# Substitutions in a minibinder against a bacterial cytoplasmic protein

The target was a bacterial cytoplasmic protein, or possibly one domain of it.

Target sequence: MDKVAIFAFRGDPTCFVHVLLNSIDMKEKGIDVRVILEGEAVRLIKEMRESDNKLFGKAFDMGLFDSVCKGCSAKFGVLEYNLGSGIPVNGDMSGHPPMEPYIRQGYSIITL

Starting binder: NRAYMMYVRKAWEIMVKAKSKKQRLRAYRRIKRLAKKLFKYLRRQEDDDDIRDAIRRGRNVLRDFRELANR

Computed backbone of the complex, before any changes:
Amino acid sequence: MDKVAIFAFRGDPTCFVHVLLNSIDMKEKGIDVRVILEGEAVRLIKEMRESDNKLFGKAFDMGLFDSVCKGCSAKFGVLEYNLGSGIPVNGDMSGHPPMEPYIRQGYSIITL
Amino acid sequence: NRAYMMYVRKAWEIMVKAKSKKQRLRAYRRIKRLAKKLFKYLRRQEDDDDIRDAIRRGRNVLRDFRELANR
């Protein structure tokens, strides 16, 4: 099975829509795809939910969000929001989610 | 997979309504009961990588709700 891990760094909703569209498409086509929210993208959980973004809701319901960065969530003032979001907060690598476990498990890494 | 996603959606819906620390602690206790039911259900399923991953994710989400309730 093809395996893809998408690390979303940019907080621009226009860029993030492509993360949502590709992760949904890949999942529907049988790819083991996971999305990790990093950098400024950690703010988008709150933004997308407060605007009732349907594409974000679909991706969440499909289980595509593997984690959100703890350190960046704190830096951008959304840690309490993200702790209650249902998306796991990961700070295992000095407060940030490591890429290494995905590489060892055979995931292709994509950063956006 | 479906059972895990039903759990996380319900847990989020419960916690988002909590406005005070007392309400967050009550919400956490409800979520913990749901998580225990989920884990019991998943352990009865055939043990594979997807089941183990769902249990791991469920524990991590429960840990996050606990941290939030104690803040």

All structures and outcomes below were predicted by a model, and none was checked by experiment.

## Step 1: M5Y + V8F

In the binder's first helix, M5 rested on target F60, D61 and G63, and V8 on target F60. The pair gave a predicted loss. Y5 kept only D61 and G63, and F8 found no steady partner, suggesting that the rings fitted poorly beside F60.

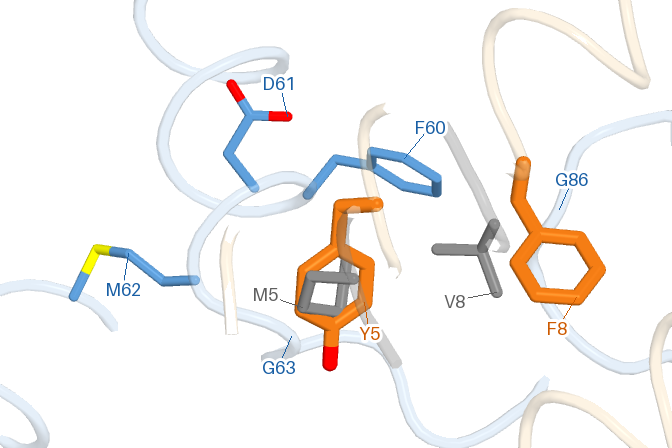
M5Y + V8F near target F60, D61 and G63, with old side chains gray, new ones orange and target residues blue. The close-ups each come from a single predicted structure, whose polar contacts are dashed; some don't hold up in repeat predictions, and the text doesn't count them.

## Step 2: R57L + E67K

In the third helix, binder R57 lay near target R34, paired with D66 and hydrogen-bonded to the G63 backbone. Binder E67 paired with target K70 and touched L83. The predicted loss was large, and the binder could not be placed reliably. Removing both salt bridges while putting a positive charge near K70 may have been responsible.

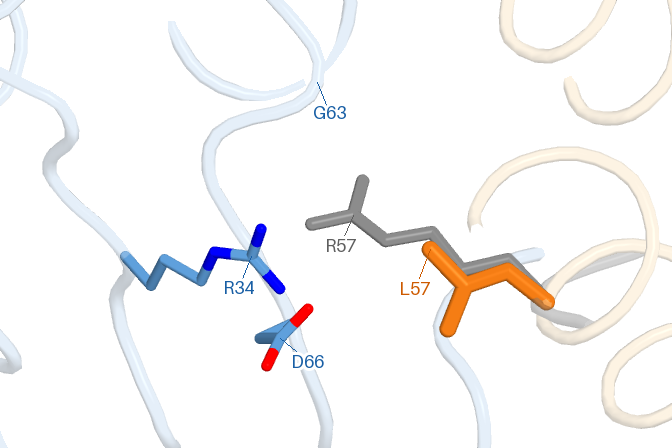
R57L, overlaid on the earlier pose, with target R34, G63 and D66.

## Step 3: D64E + E67H

Binder D64 lay against target L83 and V89, hydrogen-bonding to the V89 backbone, while E67 met target K70 and L83. A large predicted loss followed, with no dependable binding orientation. The longer glutamate may not have fitted so close to the target backbone.

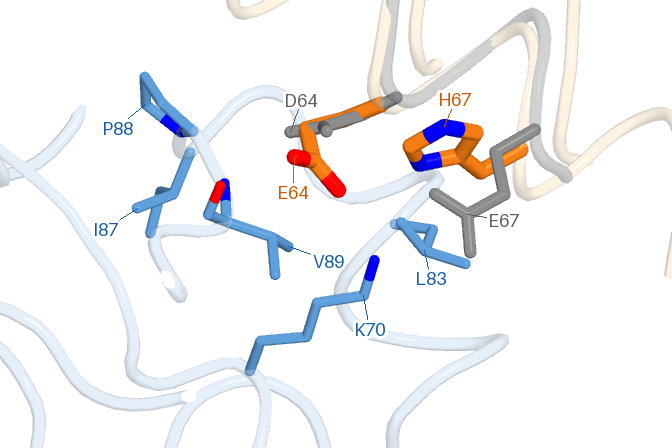
D64E + E67H, overlaid on the earlier pose, with target K70, L83 and V89.

## Step 4: D53E + R71K

Binder D53 formed a salt bridge with target R34, and the terminal R71 with target E80. The prediction was essentially unchanged, so the start remained the running best. E53 sat near the like-charged target D66, and K71 touched target E80 and L83. Both bridges were gone, suggesting that neither was essential.

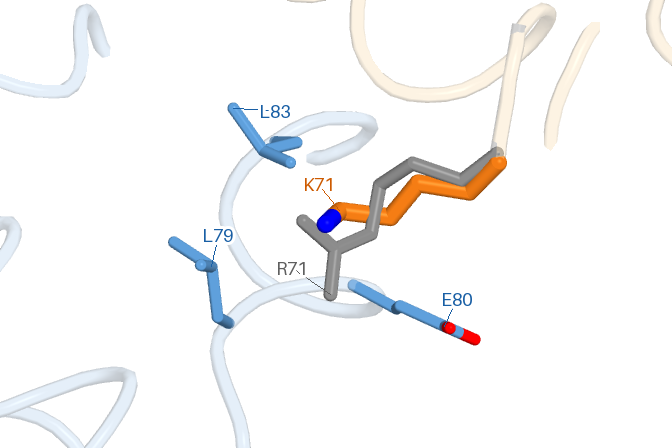
R71K with target L79, E80 and L83.

## Step 5: D64N + E67D

Binder D64 and E67 both touched target L83, with the first bonded to the V89 backbone and the second paired with K70. This brought a predicted gain and a new running best.

N64 kept the aspartate's contacts, and D67 kept only L83. Binder V8 lost target F60, and binder R63 lost its bond to V89. The contacts did not explain the gain, though a neutral amide may be easier to bury than a charge.

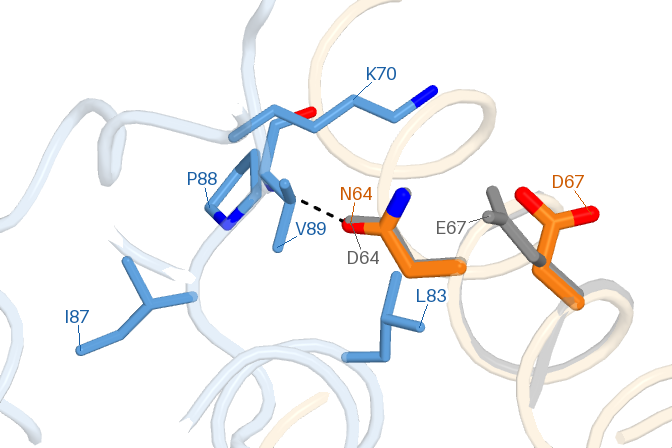
D64N + E67D with target K70, L83 and V89.

## Step 6: V61A + F65P

Binder V61 sat on target G86 and P88, and binder F65 on target G84. The variant suffered a large predicted loss and had no reliable placement. Proline probably disrupted the third helix, while alanine offered less surface for packing.

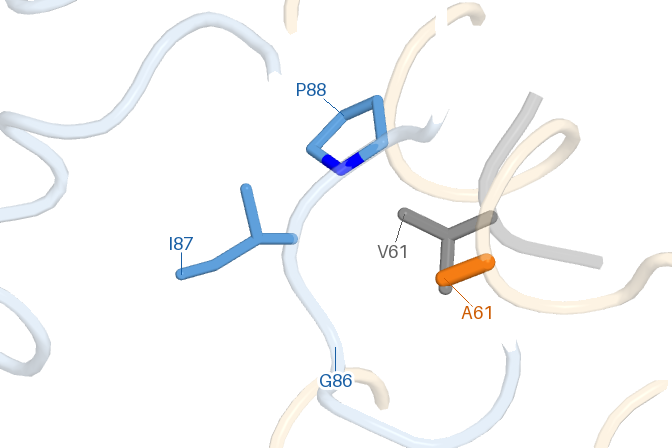
V61A, overlaid on the earlier pose, with target G86, I87 and P88.

## Step 7: M5R + N64H

Binder M5 covered target F60, D61 and G63, while N64 fitted against target L83 and V89. The result was a large predicted loss, leaving the complex's arrangement uncertain. Histidine may have crowded the V89 backbone, although its effect could not be separated from the arginine's.

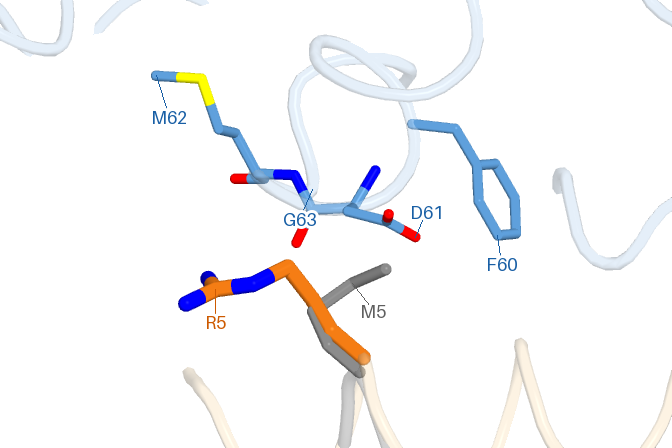
M5R, overlaid on the earlier pose, with target F60, D61 and G63.

## Step 8: R9D + F65H

Binder R9 formed a salt bridge with target D61, and binder F65 lay on target G84. Replacing them caused a large predicted loss. H65 still reached G84, but D9 faced D61 with the same charge, plausibly turning attraction into repulsion.

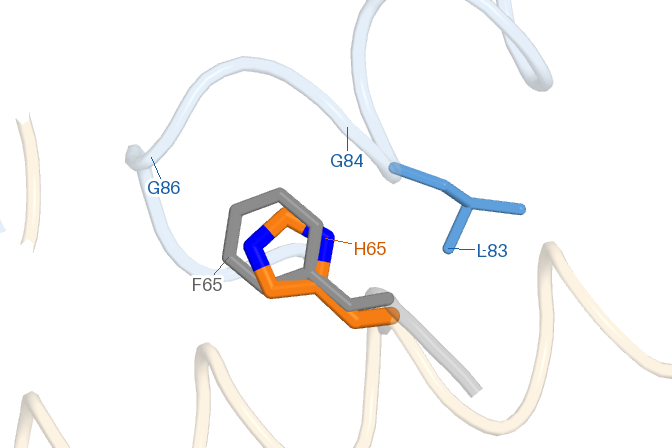
F65H with target L83, G84 and G86.

## Step 9: F65L + L68Y

Binder F65 touched target G84, and L68, a turn further along, touched target E80 and L83. A loss was predicted. Both new residues kept those contacts and Y68 added G84, but binder M5 left target F60, and binder R57 lost its bond to target G63. Repacking here may have loosened other parts of the interface.

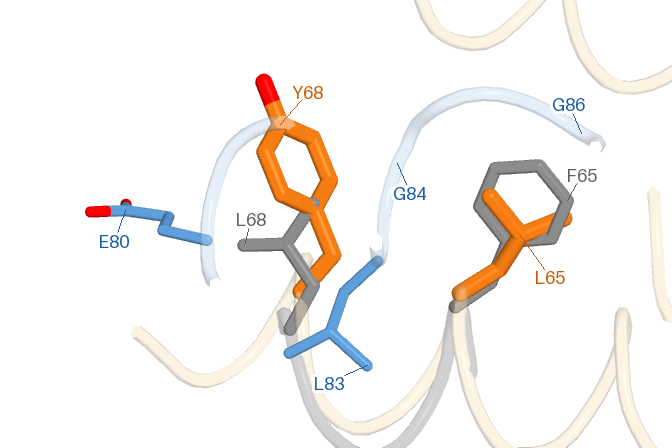
F65L + L68Y with target E80, L83 and G84.

## Step 10: W12D + N64Y

Binder W12 leaned on target R49 and S85, and N64 bonded to the target's V89 backbone. The predicted loss was large, and no trustworthy complex emerged. Aspartate probably gave up a broad packing surface, while tyrosine added bulk at a tight spot.

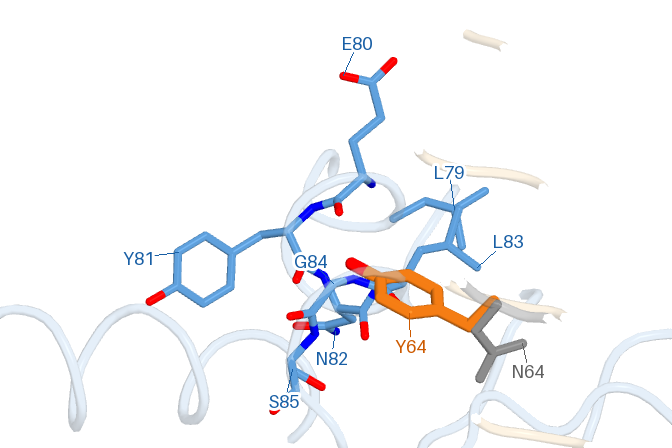
N64Y, overlaid on the earlier pose, with target L79 through S85.

## Step 11: M5R + F65M

Binder M5 contacted target F60, D61 and G63, and binder F65 contacted target G84. Together the substitutions produced a large predicted loss. M65 kept G84, while R5 bonded to the D61 backbone but left F60 and G63. Binder D67 also lost target L83, so reduced packing may have contributed.

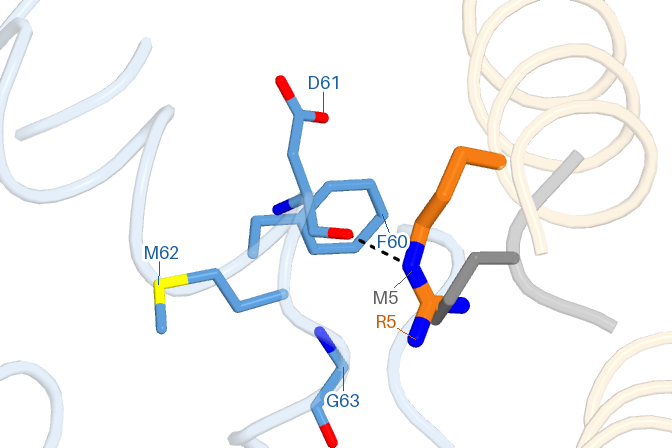
M5R with target F60, D61 and G63.

## Step 12: N60R + F65M

Binder N60 touched only target P88, and binder F65 only target G84. With a predicted gain, this pair became part of the running best. R60 kept P88, reached target N90 and formed a salt bridge with target D92, while M65 stayed on G84. Arginine's reach and charge offered a likely explanation, though neither substitution was tried alone.

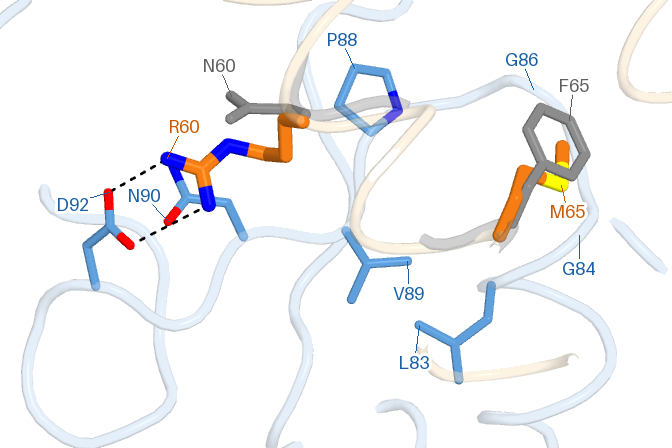
N60R + F65M with target G84, P88, N90 and D92.

## Step 13: V61W + D67L

Binder V61 rested on target G86 and P88, and D67 on target L83. The outcome was a large predicted loss. L67 kept L83 and W61 added target I87, but binder M5 lost target F60 and D61. The bulky tryptophan may have disturbed the seating of the first helix.

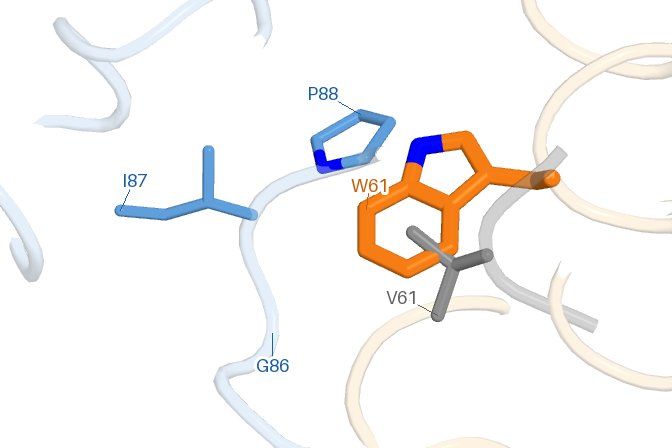
V61W with target G86, I87 and P88.

## Step 14: D53N + R57D

Binder D53 paired with target R34, and R57 with target D66. The prediction held level, and neither substitution was kept. N53 only grazed R34, while D57 touched target P88 and lay near the like-charged D66. These salt bridges apparently contributed little overall, casting more suspicion on E67K in step 2.

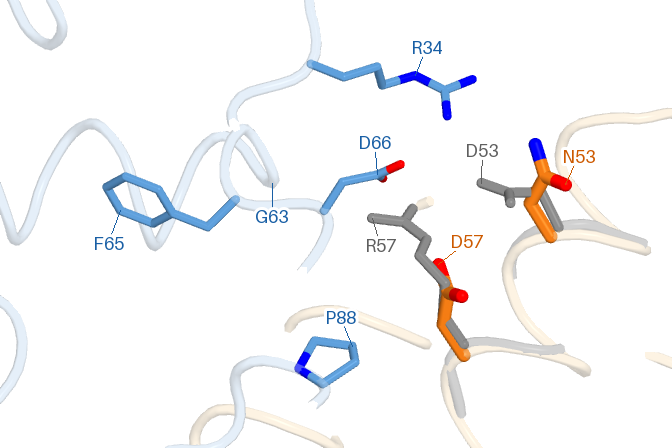
D53N + R57D with target R34, D66 and P88.

## Step 15: R60W + D67Y

Binder R60 spanned target P88, N90 and D92, while D67 touched target L83. A large loss was predicted, despite hydrogen bonds from W60 to D92 and from Y67 to target E80. The binder shifted, separating its R9 from target D61 and its W12 from target R49. Accommodating both rings seemed to come at the first helix's expense.

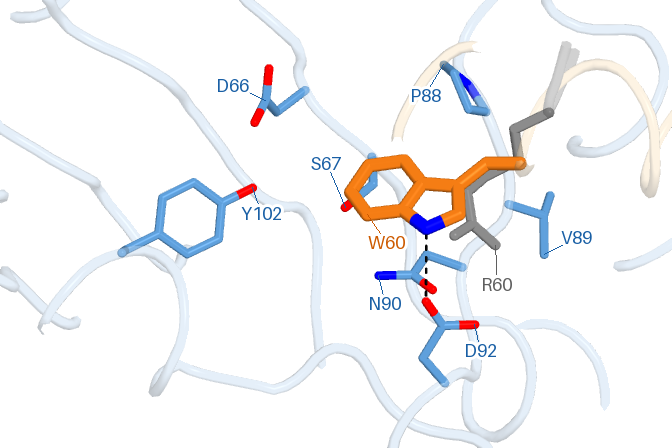
R60W with target S67, P88, N90 and D92.

## Step 16: V8R + N64T

Binder V8 now touched target G86, and N64 met target L83 and V89. The pair led to a predicted loss. T64 preserved the V89 hydrogen bond, and R8 bonded to the backbone of target F65. However, the binder moved and its M5 lost its whole target patch, which probably outweighed the new bonding.

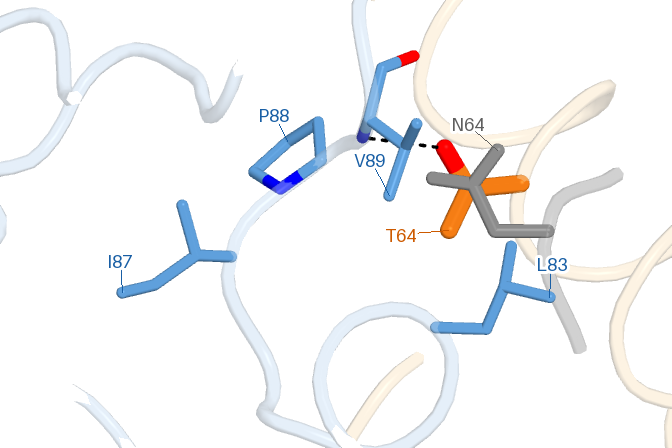
N64T with target L83, P88 and V89.

## Step 17: M5R + W12F

Binder M5 lay on target F60, D61 and G63, and W12 on target R49 and S85. Little change was predicted, and the running best stood. F12 kept both partners, suggesting that a smaller ring sufficed. R5 bonded to the D61 backbone and touched target M62 and G63. Binder V8 and R9 took up contact with F60, perhaps compensating for the methionine.

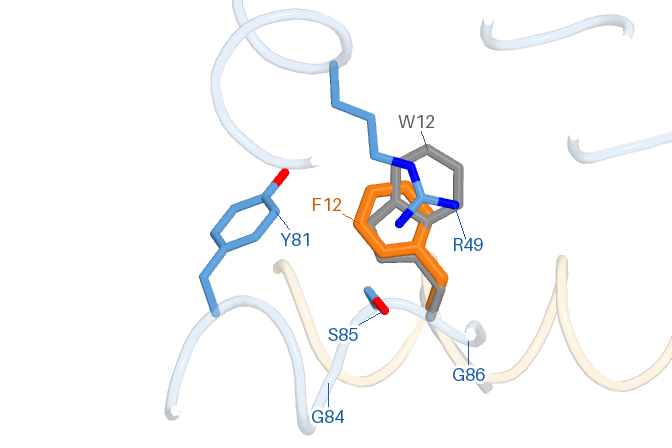
W12F with target R49 and S85.

## Step 18: W12A + N64L

Binder W12 covered target R49 and S85, and N64 held the target's V89 backbone. A large predicted loss left the binder without a well-defined position. Alanine lacks a ring and leucine's side chain cannot hydrogen-bond, so either could have contributed.

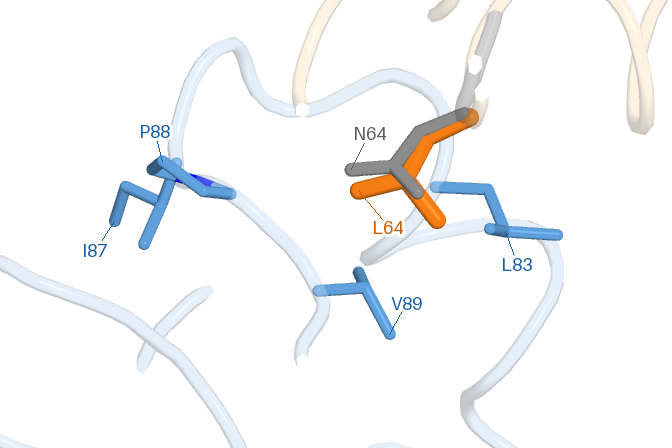
N64L, overlaid on the earlier pose, with target L83 and V89.

## Step 19: N64L + R71Q

Binder N64 bonded to target V89, while R71 lay against target E80 and L83. Again the predicted loss was large and the placement unreliable. Since position 71 had tolerated lysine, losing the small polar group at 64 seemed the likelier cause.

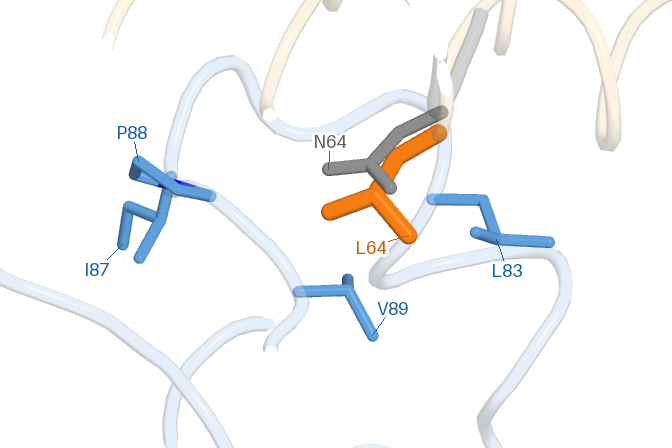
N64L, overlaid on the earlier pose, with target L83, I87, P88 and V89.

## What the predictions favored

The best design carried N60R + D64N + F65M + E67D, from steps 5 and 12, and showed a large predicted gain over the start, with a confidently modelled interface.

Final binder: NRAYMMYVRKAWEIMVKAKSKKQRLRAYRRIKRLAKKLFKYLRRQEDDDDIRDAIRRGRRVLRNMRDLANR

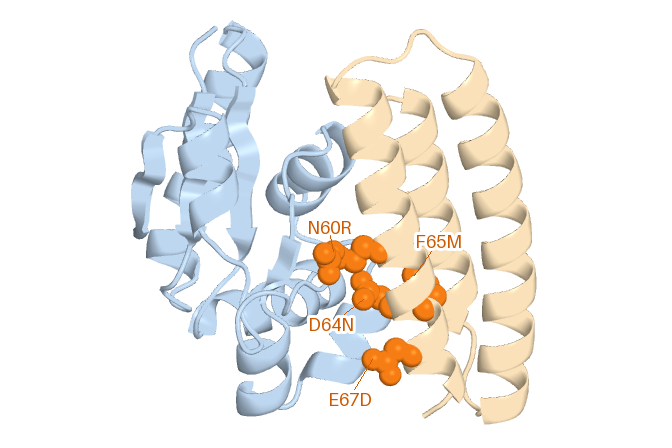
The final complex, with the target pale blue, the binder pale orange and side chains that differ from the start as orange spheres.

The predictions favored a third helix fitted closely along target L83 to D92. On the binder, that meant asparagine at 64 to bond with the target's V89 backbone, arginine at 60 to reach target D92, and compact valine at 61. Binder M65, D67 and L68 completed the packing around target L83 and G84.

In the first helix, they favored methionine at 5, a small residue at 8, a positive charge at 9 facing target D61, and an aromatic ring at 12. Binder positions 53 and 71 appeared more forgiving, while results at 5 and 57 varied with the combination tried.

The predictions disfavored larger or nonpolar residues at 64, bulky ones at 8 and 61, aspartate at 9 and proline within the third helix. Added contacts tended not to pay when the first helix lost its own. Because every substitution was tried in a pair, these preferences for single positions remained inferences.